Biochemist: The target is 5-formyltetrahydrofolate cyclo-ligase from Persicobacteraceae: MLKPDLRKHFLNRRKLTDDSVIEKQSLDVRDRFAEEFGKLEFETVHCFLPILKHKEINTWPLIDFFSEKTVVVSKSDFKTHEMHSFVLEKNTPLEENRWGIPEPVNARPIHEHKIDLVLIPLLTFDKLGYRVGYGKGFYDRFLQRCRPDVLKVGLSLEAPVEKISDTHEHDQKLDYCITPDKVWSFV

The starting design is a 63-residue minibinder: MKEMVRVLERYIRKQGNVPDSFYEVLEELKGARNEREAKEIFKKYDFSLLFFLVLLEVMRENR

In silico complex, binder last:
């Protein structure tokens, strides 16, 4: 299937999913991350903030799991499709922008070369490690500014599709993707 | 050490477009005698996360 068809299909599936299922599966994803990566020595993790009314994975259990790490979040510029990185501290205020996306307020900026691991949002992924996002290339552009060895870990509440047909030269592959029942490796 | 070399070689091929330093690490890794020497090679290139990725995958394949 092509990316536009996959976006439409998986956005529709999200609308039909009960919030209680999303919350349980989000905890399962936290548990899979802890089991697989909990002993890995990294200090700085980039994690997206959830838009819960949009039926997204709830990343707050993972953010709580990272209590001893530096947690990095983004503000997005929808004109340039760039993301700017900020440290999320206990007392960092969050405000929704006009698209309903939570963003840090008065937060300390951080250089992307400090980031060891990026948790990557997606609508779906394939068995080769490619993903379908919202179609604006935010994460592919963001990852180009990270260190070459940054760990790329997708989060998905659904199993992968077999193959995304219209992948492009500049699409960044995931290293791993976490579903509620297991960790998928593309290494 | 052969397992780490195999995993890194595979990762580079699957990525398809990596900096030349990945190939330099691969060649040095072929001469490493133990995990400590391997870790020092990755650290020399500022690739400590790549070391952990390779090590993690070796451990996953041995399960």

Where does it sit?

Structural biologist: Mainly its first and fourth helices face the target, at a site that includes helical E36 and F37, strand residues L151, Y176 and S185, and loop residues R147 to D149, D175 and V187. Every structure and binding effect we discuss is computed, not measured. Each round changes the parent, meaning the best design so far.

Biochemist: The first round is L49->P, in binder helix 4. What does the leucine touch?

Structural biologist: It rests against target D116, D149 and L151, and its backbone hydrogen-bonds to D149. Proline is predicted to impair binding. It holds no steady contact, the binder shifts, and neighboring L50 loses its own backbone bond to D149. Proline lacks an amide hydrogen, which probably disrupts this anchorage.

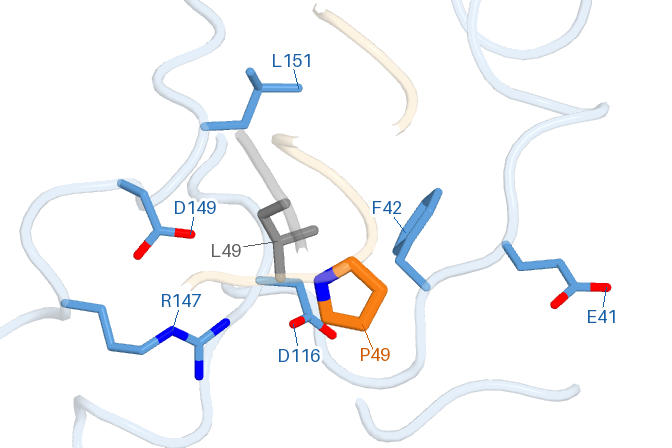
L49->P near target D116, D149 and L151, with the old side chain gray, the new one orange and target residues blue. Dashes in these pictures mark polar contacts in a single prediction; the text goes by what most predictions agree on, which may be fewer bonds.

Biochemist: What about Q15->R, in helix 1?

Structural biologist: The glutamine only grazes target K152, K173 and D175. Arginine is expected to reduce affinity sharply, and the binder cannot be placed reliably. A long cation may sit poorly near those lysines, though that is a guess.

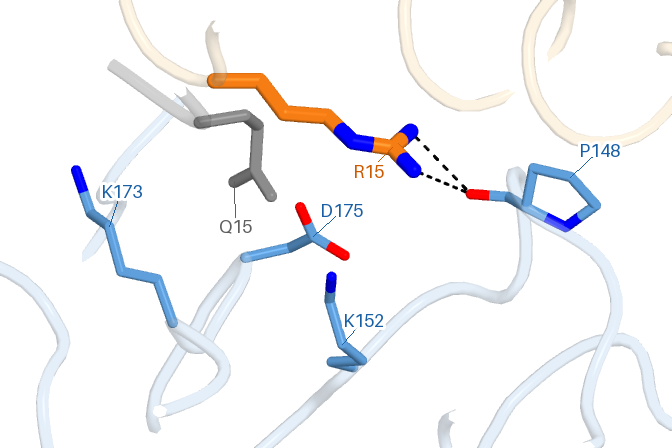
Q15->R with target K152, K173 and D175.

Biochemist: And V7->I, in the same helix?

Structural biologist: Valine just brushes target V187. The prediction is essentially level, so the parent stays. Isoleucine makes equally faint contact, suggesting that an extra methyl group gains little here.

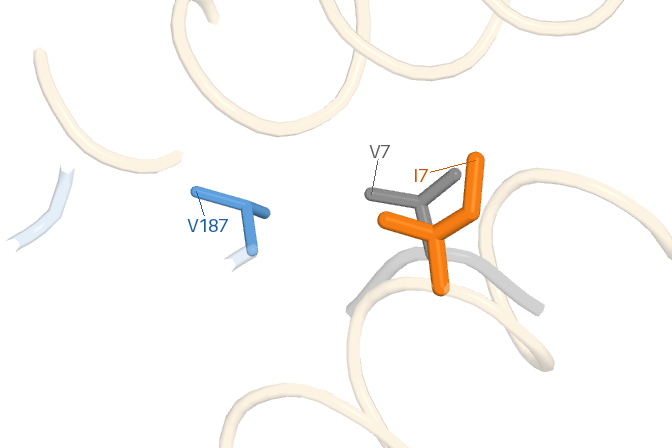
V7->I beside target V187.

Biochemist: K14->D reverses a charge on helix 1.

Structural biologist: The lysine's backbone hydrogen-bonds to target K173. Aspartate comes out far behind in the prediction, with no trustworthy placement. Losing a side chain need not break a backbone bond, so the cause may be aspartate's poor helix propensity or its charge near the target's C-terminus.

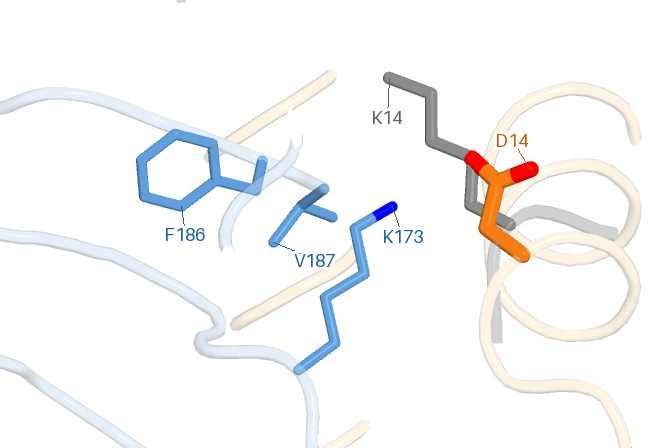
K14->D with target K173, F186 and V187.

Biochemist: What does M59->E do, in helix 4?

Structural biologist: Methionine has no lasting contact with the target. The substitution is predicted to improve binding, and this design becomes the parent. Glutamate makes no lasting contact either, so the contacts don't explain the gain.

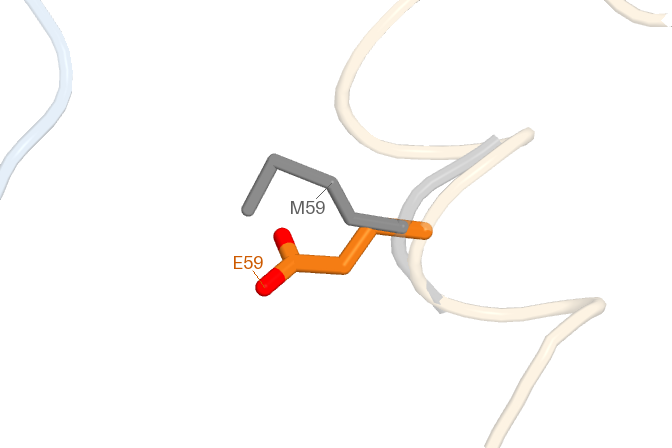
M59->E, with no target residue close enough to draw.

Biochemist: How does L49->P fare on this parent?

Structural biologist: Leucine still lies against target D116, D149 and L151, with its backbone bond to D149. This time proline is predicted to impair binding severely. Again the binder moves, position 49 disengages and L50 loses its bond, supporting the idea that this stretch of backbone is an anchor.

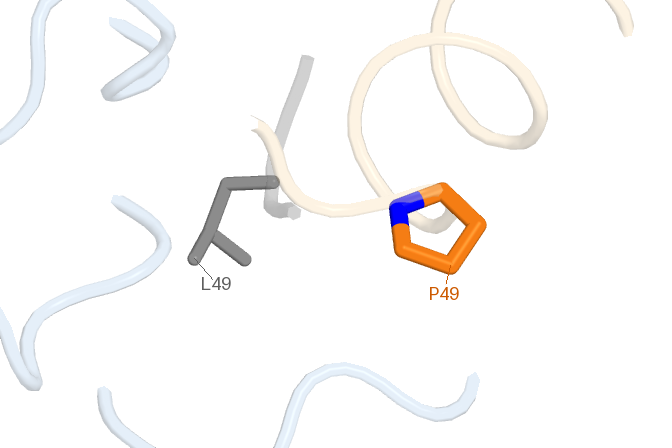
L49->P, with the old binder overlaid on the new pose and no target residue close enough to draw.

Biochemist: Next is E3->Q, near the start of helix 1.

Structural biologist: The glutamate makes no steady target contact. Predicted binding hardly changes, and the parent stands. Glutamine also stays clear, so this charge seems to matter little.

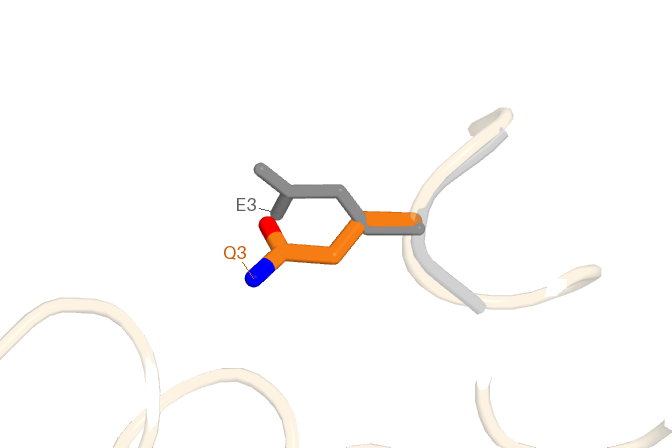
E3->Q, with no target residue near enough to show.

Biochemist: F52->E swaps a ring for an acid in helix 4.

Structural biologist: The ring leans on target L40 and E41. The two designs come out about even in the prediction, so F52 stays. Glutamate still touches E41, despite their like charges, while binder L56 picks up contact with L40, which may compensate.

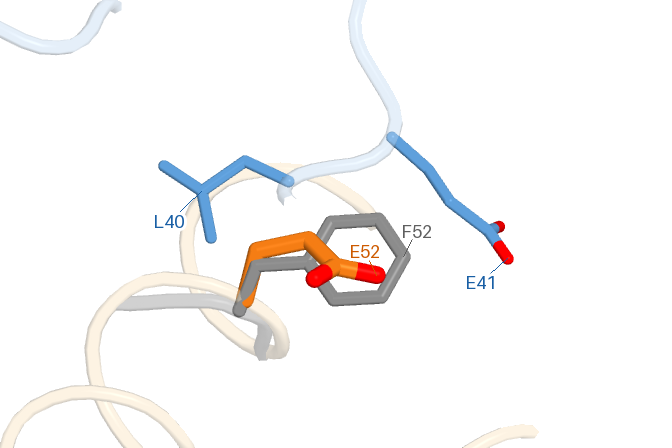
F52->E with target L40 and E41.

Biochemist: What about E57->K, further along that helix?

Structural biologist: In this parent, glutamate hydrogen-bonds to target Y176 and S185 and lies against V187. A large drop in affinity is expected. The binder shifts, and lysine forms a salt bridge with target E36 instead. Lysine cannot accept hydrogen bonds from those hydroxyls, and the new bridge apparently does not make up for them.

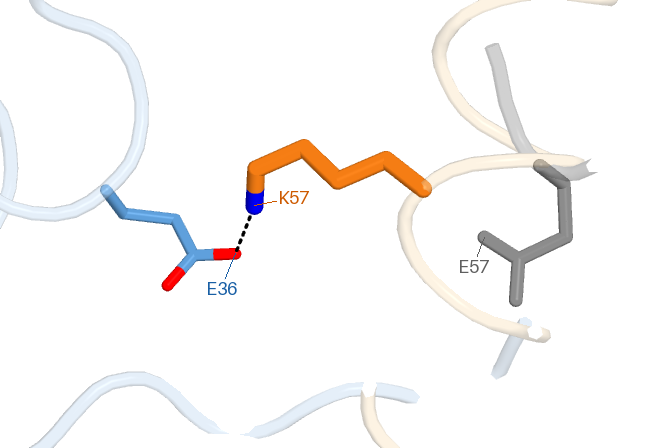
E57->K with target E36, the old binder overlaid on the new pose.

Biochemist: F22->Y adds a hydroxyl in helix 2.

Structural biologist: Phenylalanine sits against target P148. Tyrosine is expected to enhance affinity, and joins E59 in the parent. It hydrogen-bonds to the backbone of P148. Nearby, binder D46 gains a salt bridge and a backbone bond with target R147, and binder S48 a backbone bond with D149. The hydroxyl plausibly helps seat the binder along this whole loop.

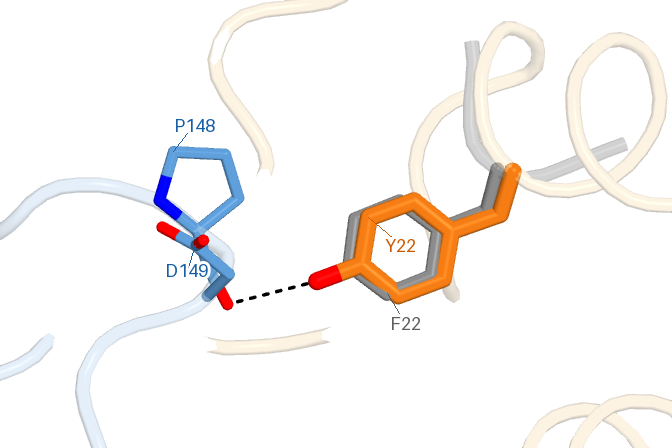
F22->Y with target P148 and D149.

Biochemist: How about Q15->E?

Structural biologist: Glutamine is still in slight contact with target K152, K173 and D175. Glutamate falls far behind in the prediction, and no dependable pose emerges. Since both charges fare badly, simple repulsion by the lysines cannot be the whole story. This mixed-charge patch may prefer a neutral neighbor.

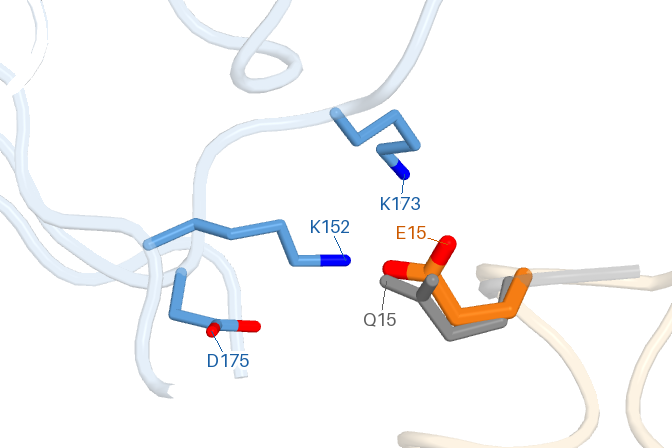
Q15->E near target K152, K173 and D175, the variant overlaid on the earlier design's pose.

Biochemist: L49->G removes a side chain altogether.

Structural biologist: That is the leucine against target D116, D149 and L151. Predicted affinity is about the same, and the parent is kept. Glycine preserves the backbone bond to D149 that proline loses, so the backbone appears to matter more than the side chain. Other contacts rearrange: binder F52 and L55 reach target F42 and L40, while binder R10 and Y11 lose hydrogen bonds.

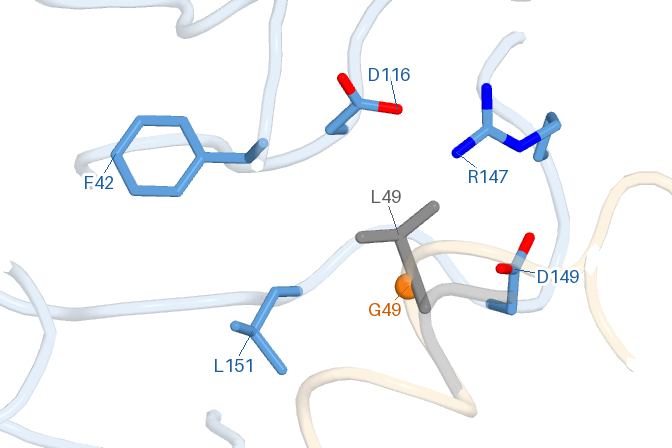
L49->G with target D116, D149 and L151.

Biochemist: And L49->H?

Structural biologist: Starting from the same leucine contacts, histidine is predicted to impair binding. Yet it keeps them all, backbone bond included, touches target R147, and adds hydrogen bonds to D116 and D149. Burying a polar ring may cost more than those bonds repay. More contacts need not mean a better prediction.

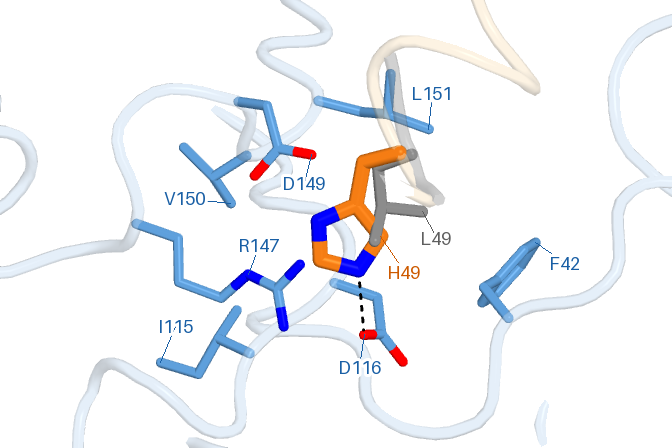
L49->H with target D116, R147, D149 and L151.

Biochemist: Y11->W enlarges a ring on helix 1.

Structural biologist: Tyrosine hydrogen-bonds to target D175 and nestles against both D175 and V187. Tryptophan is expected to reduce affinity greatly. It still bonds to D175, but now lies against D149 and V187. Meanwhile binder K14 loses its bond to K173, and Y22 its bond to P148. The bigger ring probably pushes these neighbors out of place.

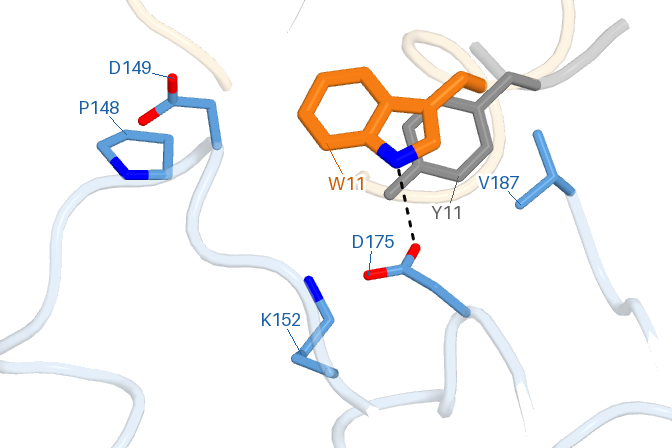
Y11->W with target D149, D175 and V187.

Biochemist: What happens with Q15->W?

Structural biologist: It replaces the glutamine skimming target K152, K173 and D175, and comes out well behind, a large predicted loss. Tryptophan reaches P148 and D149 and bonds to D175, but the binder shifts, parting Y11 from D175 and breaking the K14 bond to K173. So neutrality alone seems insufficient. Taken with arginine and glutamate, this suggests a position sensitive to both size and charge.

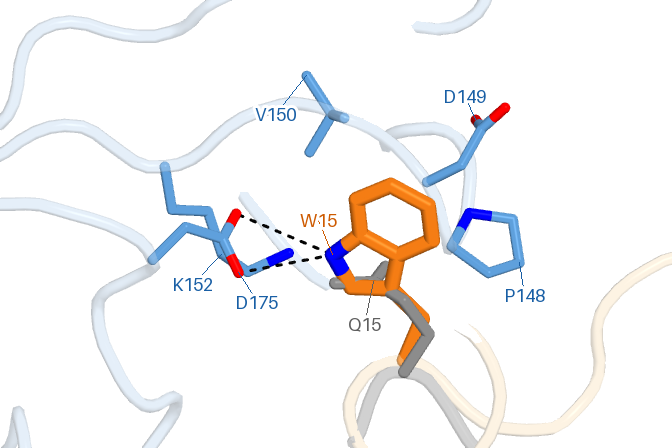
Q15->W with target P148, D149 and D175, the old binder overlaid on the new pose.

Biochemist: R10->Y is also on helix 1.

Structural biologist: Arginine hydrogen-bonds to the backbone of V187, the target's last residue. The prediction puts tyrosine far behind, and leaves the binder's position uncertain. A flexible, positive hydrogen-bond donor probably suits that chain end better than a rigid, neutral ring.

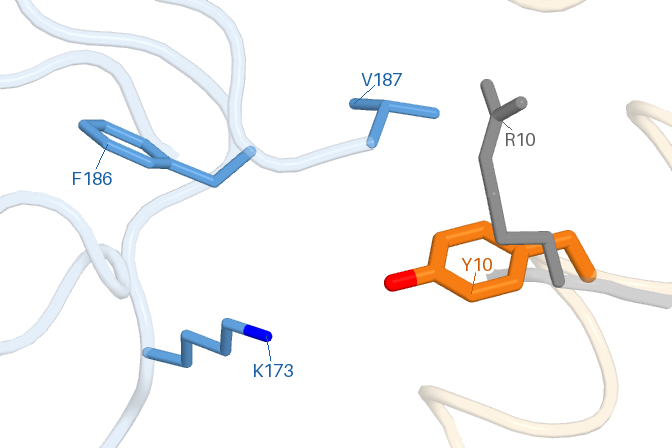
R10->Y with target K173, F186 and V187.

Biochemist: What about R60->M, in helix 4?

Structural biologist: Arginine lies along target E36, forms a salt bridge with it and hydrogen-bonds to the backbone of V183. Methionine is expected to reduce affinity. It touches E36, Y176 and V183, but without the polar bonds, and the bridge from binder D46 to target R147 also disappears. Nonpolar contact seems an inadequate replacement for the charged group.

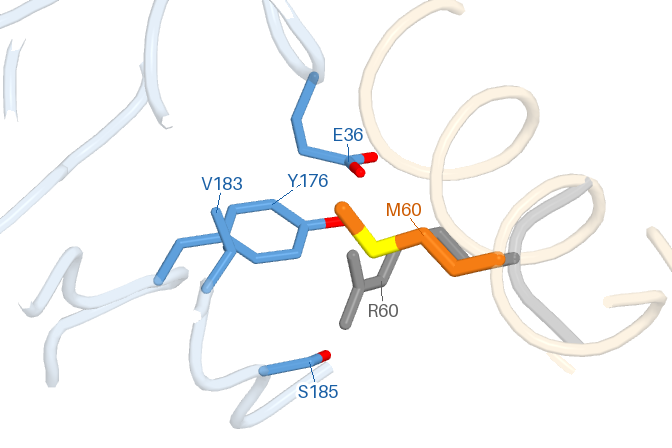
R60->M with target E36, Y176 and V183.

Biochemist: E57->D keeps the charge and shortens the side chain.

Structural biologist: Glutamate bonds to target Y176 and S185 and touches V187. Aspartate is predicted to impair binding drastically, and yields no credible pose. It may be too short to reach the hydroxyls, and it is less suited to a helix. Together with the lysine result, this suggests that both charge and reach count.

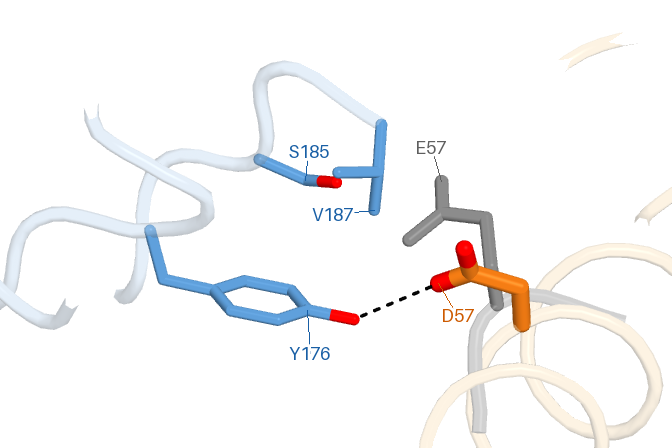
E57->D with target Y176, S185 and V187.

Biochemist: Which design is best overall?

Structural biologist: The one carrying M59->E + F22->Y, which comes out far ahead of the start in the prediction and has a confidently modelled interface: MKEMVRVLERYIRKQGNVPDSYYEVLEELKGARNEREAKEIFKKYDFSLLFFLVLLEVERENR

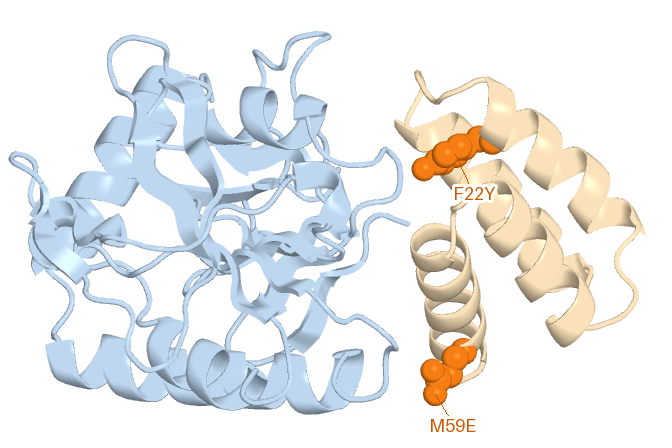
The final complex, with the target pale blue, the binder pale orange and the side chains that differ from the start as orange spheres.

Biochemist: So what does this target want from a binder?

Structural biologist: The predictions favor polar partners of the right length and shape. On binder helix 4, that means glutamate at 57 for target Y176 and S185, and arginine at 60 for target E36 and the V183 backbone. Binder L53 and L56 supply nonpolar contact, though neither is varied here.

Along the target's R147 to D149 loop, they favor tyrosine at binder position 22 and a backbone free to hydrogen-bond at 48 to 50, with leucine or glycine at 49. On helix 1, they favor keeping R10, Y11, K14 and Q15 around target K173, D175 and V187. Glutamate at 59 is preferred for unclear reasons, while positions 3, 7 and 52 tolerate the substitutions tried.

They disfavor proline or histidine at 49, charge or bulk at 15, a larger ring at 11, trading away the positive side chains at 10, 14 and 60, and shortening or reversing the charge of the acid at 57.